The residue to know on this target is a serine. In acyl carrier proteins it is the attachment point for the phosphopantetheine arm that carries acyl chains, and here it sits at the edge of the surface a nanobody is asked to cover. The target is the acyl carrier protein from Paenibacillus, possibly one domain of it.

Target sequence: MITKVDGLKNFIASICQEKMNIAIPEVIDTEGAVETVFQLDSISMFELIVNLEDKYDTKVPDDDIERIGRMNLHELCNYFEERTVAHG

Starting nanobody: QVQLQESGGGLVQAGGSLRLSCAASAAISGIELYGWYRQAPGKERAAAAAASGGGRTYAADSVKGRFTISRDNAKNTVYLQMNSLKPEDTAVYYCAARWDSDTGILYWGQGTQVTVSS

Modelled complex:
Amino acid sequence: MITKVDGLKNFIASICQEKMNIAIPEVIDTEGAVETVFQLDSISMFELIVNLEDKYDTKVPDDDIERIGRMNLHELCNYFEERTVAHG
Amino acid sequence: QVQLQESGGGLVQAGGSLRLSCAASAAISGIELYGWYRQAPGKERAAAAAASGGGRTYAADSVKGRFTISRDNAKNTVYLQMNSLKPEDTAVYYCAARWDSDTGILYWGQGTQVTVSS
Repeated sequence: MITKVDGLKNFIASICQEKMNIAIPEVIDTEGAVETVFQLDSISMFELIVNLEDKYDTKVPDDDIERIGRMNLHELCNYFEERTVAHG
Repeated sequence: QVQLQESGGGLVQAGGSLRLSCAASAAISGIELYGWYRQAPGKERAAAAAASGGGRTYAADSVKGRFTISRDNAKNTVYLQMNSLKPEDTAVYYCAARWDSDTGILYWGQGTQVTVSS
């Protein structure tokens, strides 16, 4: 069974590998901060956010950009799911 | 291979402004990500500002509202406008960019010194 968190984890891993050429950790800690788990600096984290904005068709407020990297995968998943535009 | 060359650094008094330029040896219309890192004496390199190819911009909290990243495709040049400069902005500033054709390759400039005196 693929959870929403597993789907997000796989998406982030693919962006890191395919766009940034960043090695994925052998064990992905779903409780650790995303920027730490994937070893992203602030510009790489910004690039990931741009890809997440595109995936979820939403815009992250500028004041949230640095905070998002400190979220774990569960928090990040909830953050974007809550911001996804619901159709009427 | 792409080469990036920074210019526009120098000595400026606190409260002053500088504009850094980063000239690229290739067309920048294909840039996927570009930005400016800075490294102060004795500190690790840190991001100051960045932009995506699609025009999304980022500035670190420490420079937000003071630094603005931009580009001019006709001149193959990326800019960093730095206003209201503070002594803590003193650093070597590095331009960095990645083209969509060169997945995973981040090109770096040689750096330009910015010194802000009180």

Both chains are numbered sequentially, so antibody numbering schemes do not apply. The serine is S42. Beside it, the target's I43, F46 and V50 form a greasy strip, ringed by acids: E47, E53, D54, D62 and E66. Two lysines, K19 and K59, interrupt the negative charge.

The starting nanobody, our first template, meets this surface with all three loops. In CDR1, L33 covers I43, F46 and E47, while E32 sits uncomfortably near E47, another acid. In CDR2, R56 pairs with E53 and D62, and Y58 lies against S42, F46, I65 and E66. In CDR3, R98 pairs with E47.

The structures and the binding outcomes below all come from computer prediction; none has been measured at the bench.

## Trial 1: R56L and G104Y

This mutant combines R56L in CDR2 with G104Y in CDR3, and it is expected to be a much weaker binder than the template. R56 pairs with E53 and D62 and hydrogen-bonds to the backbone of V60; G104 shares a backbone hydrogen bond with K19. The model finds no dependable arrangement for the mutant, so there are no new contacts to compare. Leucine cannot replace the arginine's charge, which may contribute, but the two edits are not separated. The template stays.

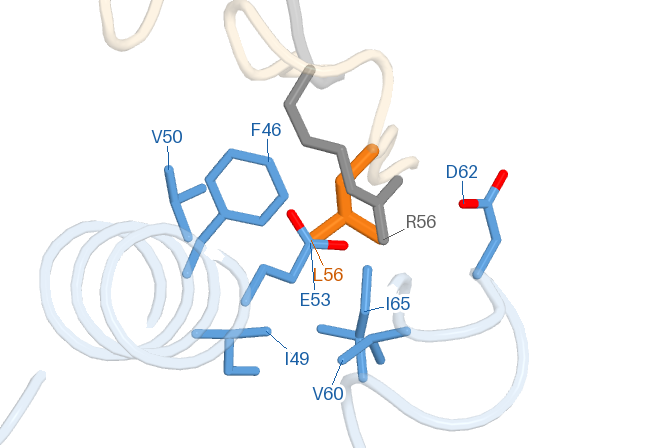
Close-up of R56L, with the old side chain gray, the new one orange and target residues including F46, E53 and D62 in blue. Dashes in these pictures mark polar contacts in a single prediction; some don't hold up in repeat predictions, and the text doesn't count them.

## Trial 2: R98Q

The R98Q mutant underperforms the template in silico. In CDR3, R98 forms a salt bridge with the target's E47. Q98 instead hydrogen-bonds to the backbone of K19, and the binder's K64 loses its bond to the backbone of D62. The likely reason is charge: neutral glutamine cannot form a salt bridge with an acid. R98 is kept.

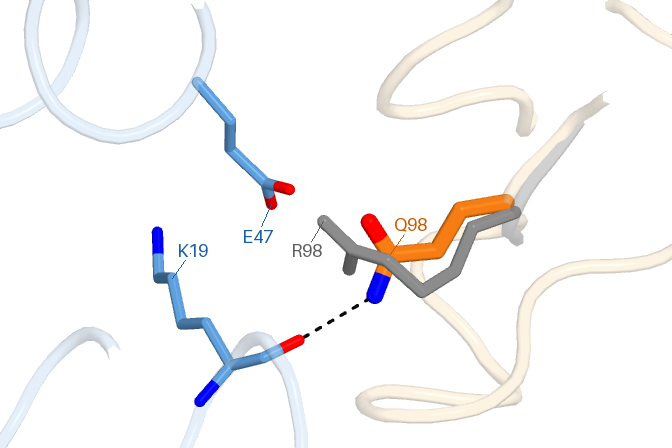
Close-up of R98Q with target residues K19 and E47.

## Trial 3: L33Y

With L33Y in CDR1, the mutant is expected to be a weaker binder. L33 rests on I43, F46 and E47. Y33 keeps the last two but exchanges I43 for V50. The number of neighbors hardly changes, so the contacts explain little; tyrosine's larger, more polar side chain may simply suit this greasy spot less well. The template is unchanged.

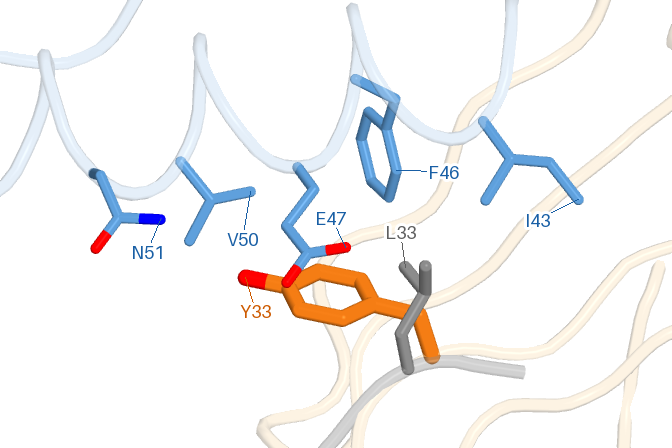
Close-up of L33Y with target residues I43, F46, E47, V50 and N51.

## Trial 4: T103S

The T103S mutant performs about as well as the template in silico. T103, in CDR3, leans on the target's K19; S103 makes only faint contact with K19 and E18. Serine is threonine without a methyl group, so a small effect is plausible at the rim of the interface. With no predicted gain, the edit is not carried forward.

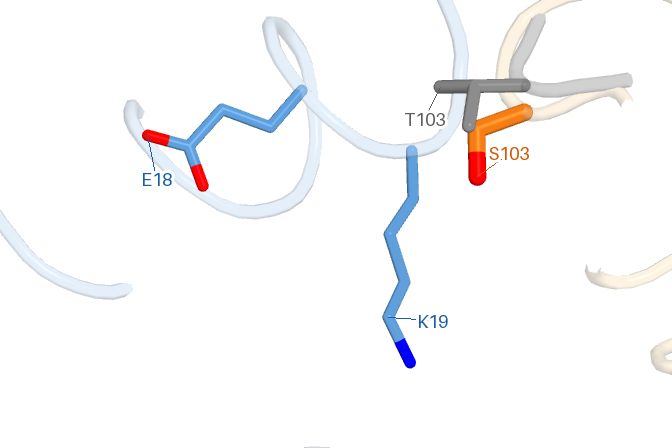
Close-up of T103S with target residues E18 and K19.

## Trial 5: Y58K

This CDR2 edit, Y58K, yields a mutant predicted to bind much more weakly than the template. Y58 touches S42, F46, I65 and E66, and also hydrogen-bonds to E66. With K58 the model cannot settle on a reliable complex, so the replacement's contacts are unknown. Lysine does bring a positive charge toward an acidic area, but it lacks an aromatic ring, and that may matter more here. Y58 remains.

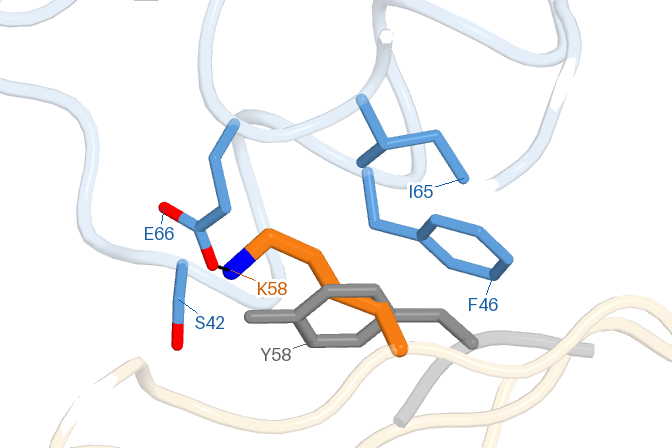
Close-up of Y58K with target residues S42, F46, I65 and E66.

## Trial 6: R56K and G104Y

Here G104Y returns, now beside R56K, and the mutant is expected to be a weaker binder. K56 keeps the salt bridge with E53 and the bond to the backbone of V60 but loses the one with D62. Y104 rests on E18 in place of G104's backbone bond with K19. Elsewhere, K64 gives up its contacts with D62 and D63, although Y58 gains a hydrogen bond to S42. Fewer charge pairs may explain the drop, but neither edit can be blamed alone. Both are dropped.

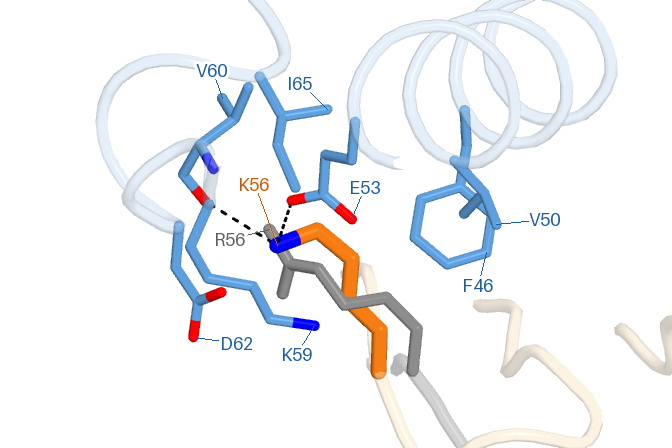
Close-up of R56K with target residues F46, V50, E53, K59, V60, D62 and I65.

## Trial 7: R56N

Alone in its mutant, R56N underperforms the template in silico. N56 still reaches V50 and hydrogen-bonds to E53, but R56's salt bridges with E53 and D62 are gone, as are its contacts with F46 and V60. Asparagine is shorter and uncharged, which probably accounts for much of the loss. The arginine stays.

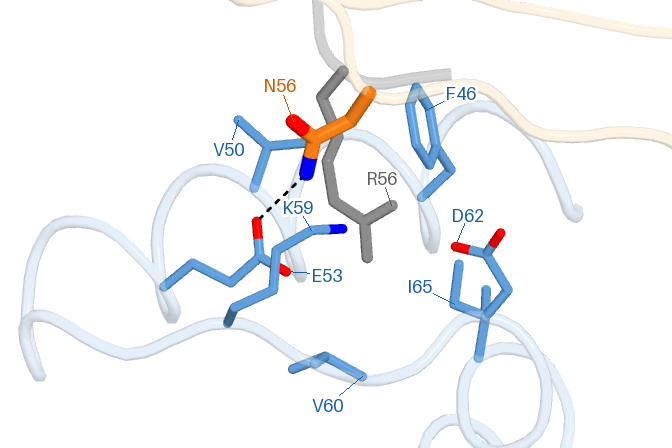
Close-up of R56N with target residues F46, V50, E53, K59, V60, D62 and I65.

## Trial 8: L33I and S52N

The mutant joining L33I in CDR1 to S52N in CDR2 comes out level with the template in silico. I33 touches the same three residues as L33: I43, F46 and E47. N52 grazes F46 and V50, where S52 sits against V50 alone. Isoleucine and leucine are similar in size and greasiness, so the like-for-like contacts are no surprise. Neither edit is kept.

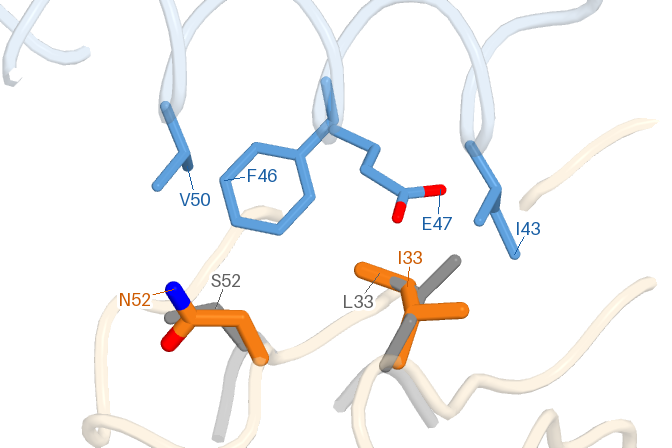
Close-up of L33I and S52N with target residues I43, F46, E47 and V50.

## Trial 9: E32F and L33I

This mutant pairs E32F with L33I, neighbors in CDR1, and is expected to be a stronger binder than the template. E32 sits near E47, acid against acid. F32 removes that clash of charge and lies against K19, E47, V50 and N51. I33 retains F46 and E47 but gives up I43. The relief of like charge is a reasonable explanation, though the pair was not split. F32 and I33 both enter the template.

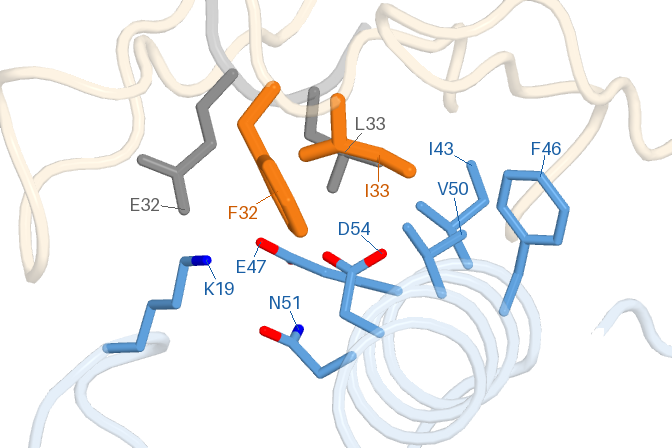
Close-up of E32F and L33I with target residues K19, I43, F46, E47, V50, N51 and D54.

## Trial 10: G104Y

On the new template, G104Y by itself gives a mutant predicted to bind much more weakly. Y104 contacts E18 and N21 and hydrogen-bonds to the backbone of E18, seemingly more than glycine offered. Meanwhile F32 loses its contact with K19. That loss looks too small for so large a drop, so the contacts do not really explain it. G104 stays.

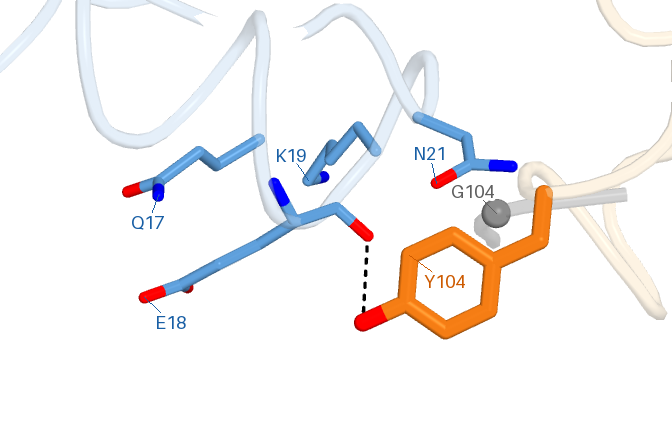
Close-up of G104Y with target residues Q17, E18, K19 and N21.

## Trial 11: G35Y

G35Y, also in CDR1, makes a mutant that outperforms the template in silico. G35 has no steady contact with the target; Y35 lies against E47 and hydrogen-bonds to it. The whole binder shifts: F32 moves off K19 and E47 and onto D54, I33 reaches V50 instead of F46, and R56 gains I49. A plausible reason is that tyrosine supplies both a ring and a polar group where glycine has no side chain. Y35 joins the template.

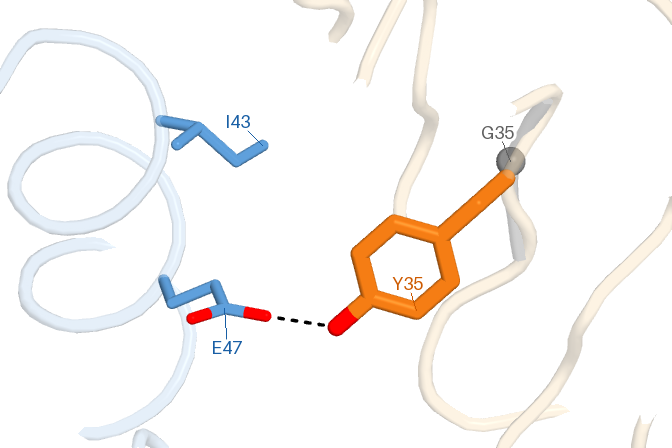
Close-up of G35Y, the old binder laid onto the new pose, with target residues I43 and E47.

## Trial 12: F32L and Y58R

Combining F32L with Y58R gives a mutant expected to be a much weaker binder. F32 touches V50, N51 and D54; L32 keeps only V50. R58 holds I43 and F46 but loses S42 and the hydrogen bond to it. The pose shifts again, and S101 in CDR3 drops its bonds to K19 and D54. Both edits remove an aromatic ring, a likely factor, but their shares cannot be divided. The template holds.

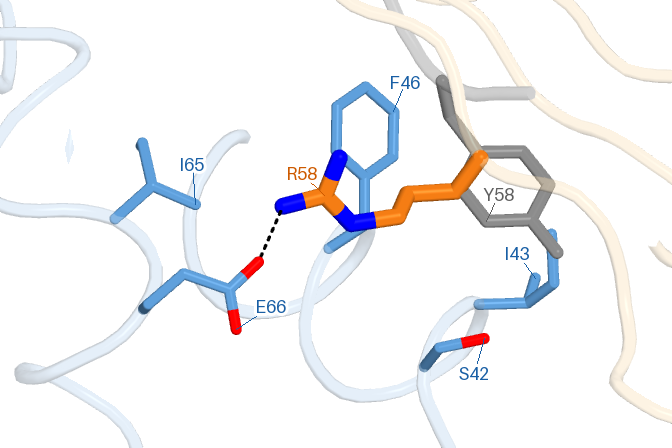
Close-up of Y58R with target residues S42, I43, F46, I65 and E66.

## Trial 13: R56L

Tested singly on the current template, R56L leaves the mutant's predicted binding about the same. L56 loses the salt bridges with E53 and D62 and the bond to the backbone of V60. It keeps F46 and I49 and adds I65. Greasy contact may be making up for the lost charge pairs in this shifted pose. R56 stays for now.

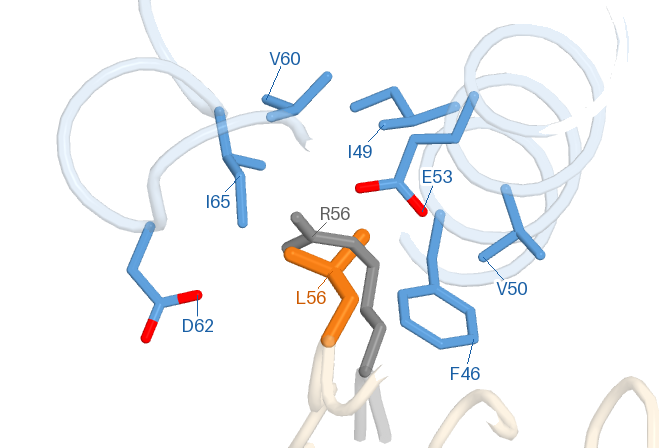
Close-up of R56L with target residues F46, I49, V50, E53, V60, D62 and I65.

## Trial 14: R56L and G104Y

The pair from the first trial, R56L and G104Y, returns on the current template, and this time the mutant is expected to be a stronger binder. L56 spreads over F46, I49, E53, V60, D62 and I65. Y104 rests on K19 and hydrogen-bonds to N51, where G104 made only slight contact. T57 gains bonds to D62, and R98 regains its salt bridge with E47. Since R56L alone is neutral here, the gain appears only once Y104 is added, perhaps through its larger surface. L56 and Y104 join the template.

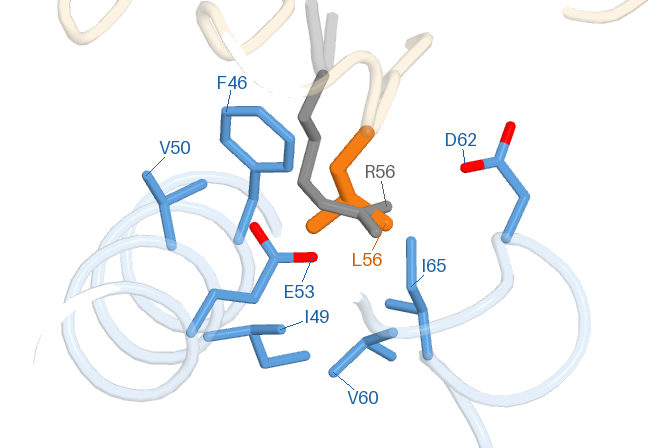
Close-up of R56L with target residues F46, I49, V50, E53, V60, D62 and I65.

## Trial 15: I33V and A51Q

With I33V in CDR1 and A51Q in CDR2, the mutant underperforms the template in silico. V33 touches F46 rather than V50, while position 51 only skims F46 before and after. Valine is smaller than isoleucine, which may cost some greasy contact, but the edits come together. Both are left out.

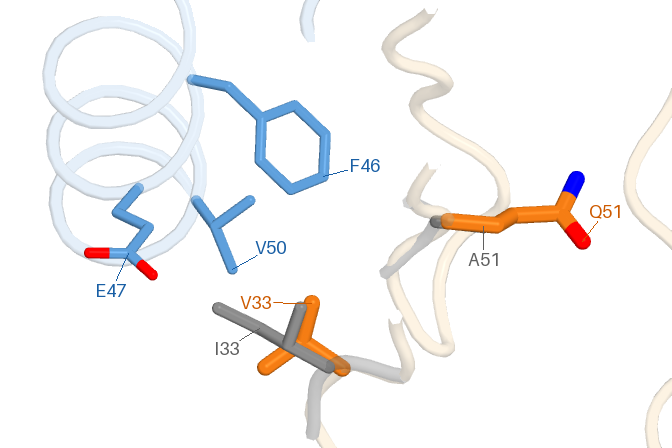
Close-up of I33V and A51Q with target residues F46, E47 and V50.

## Trial 16: I33V and Y58W

I33V appears again, now with Y58W, and the mutant is predicted to be a weaker binder. W58 reproduces Y58's contacts with S42, I43 and F46, including the hydrogen bond to S42. V33 again swaps V50 for F46. Nearby, Y35 loses its contact with I43 and its packing against E47, and L56 loses V60. Those losses may explain the result, but not which edit causes it. The template stands.

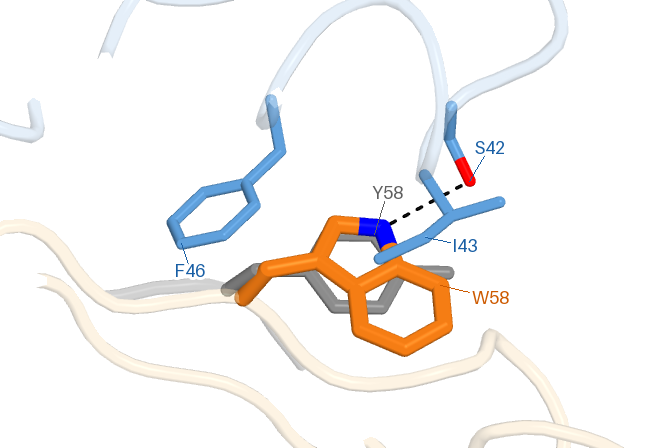
Close-up of Y58W with target residues S42, I43 and F46.

## Trial 17: Y58R

Y58R, now on its own, produces a mutant expected to be a weaker binder. R58 gains a salt bridge with D62, a hydrogen bond to that residue's backbone and contact with I65. It gives up S42 and I43, while Y35 loses I43 and L56 loses I49. The new charge pair apparently does not repay the loss of an aromatic ring. Y58 is kept.

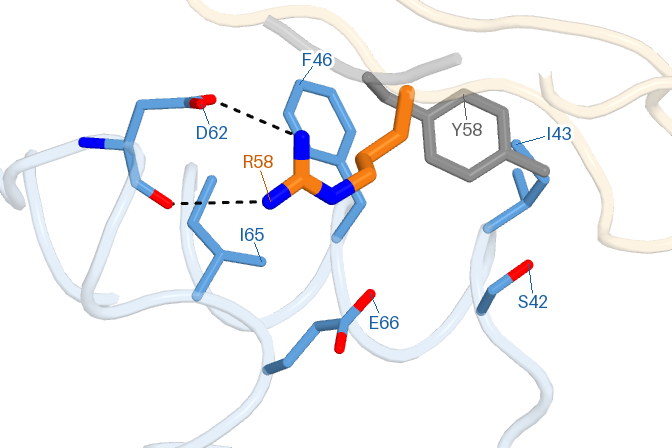
Close-up of Y58R with target residues S42, I43, F46, D62, I65 and E66.

## Trial 18: S52T and G55Q

The mutant with S52T and G55Q, both in CDR2, is expected to be a much weaker binder. S52 sits against V50, and G55 only skims D62. The model reaches no trustworthy complex for the mutant, so its contacts cannot be read. Both new side chains are larger, and crowding is possible, but nothing separates the two edits. Neither is adopted.

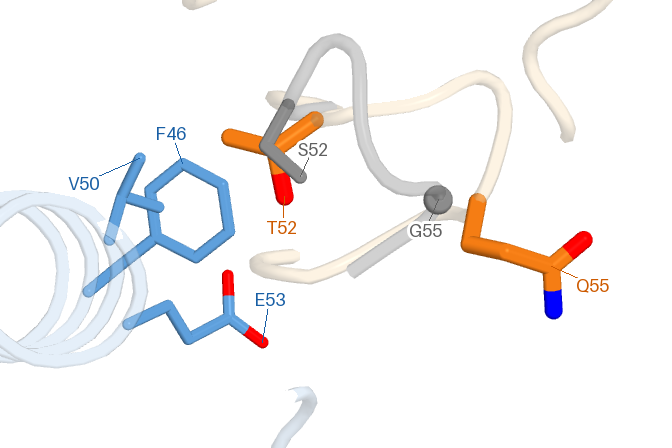
Close-up of S52T and G55Q, laid onto the earlier design's pose, with target residues F46, V50 and E53.

## What this target wants from a binder

The best design is therefore the template from trial 14, with E32F, L33I, G35Y, R56L and G104Y. It is predicted to bind far more strongly than the starting nanobody.

Final design: QVQLQESGGGLVQAGGSLRLSCAASAAISGIFIYYWYRQAPGKERAAAAAASGGGLTYAADSVKGRFTISRDNAKNTVYLQMNSLKPEDTAVYYCAARWDSDTYILYWGQGTQVTVSS

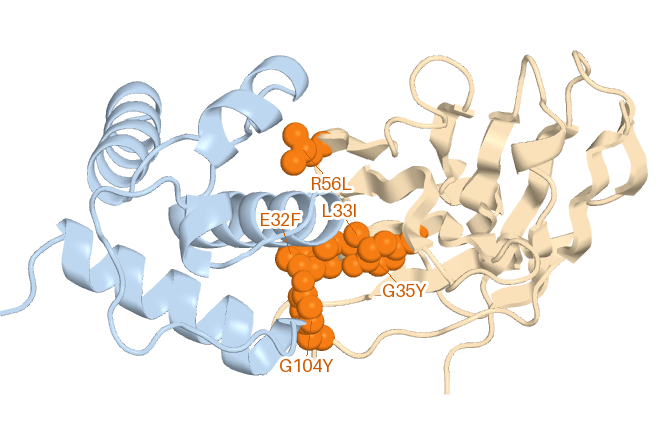
The whole final complex, target pale blue and binder pale orange, with the side chains that differ from the start as orange spheres.

The predictions favor a binder that lays greasy and aromatic side chains along I43, F46 and V50 and uses polar groups at the rim. In CDR1, position 32 seems to want an aromatic rather than an acid beside E47, though F32 was never tested alone. Position 33 suits a mid-sized greasy residue: leucine and isoleucine serve, tyrosine does worse, and valine appears only in weaker pairs. Y35 has the clearest support, as a single edit that helps by meeting E47.

In CDR2, keep Y58. Lysine and arginine both lose ground there, and tryptophan, tried only alongside I33V, shows no benefit. Position 56 depends on its surroundings: arginine beats asparagine in the starting pose, while leucine becomes acceptable once CDR1 is rebuilt. Leave S52 and G55 small unless there is reason to do otherwise, since enlarging both together is predicted to be costly.

In CDR3, keep a positive charge at 98 to pair with E47. Y104 is favored only alongside Y35 and L56; without Y35, every mutant carrying it does worse. The broader lesson is to retest an edit when the pose around it changes, and not to assume that an added salt bridge will pay for a lost aromatic ring.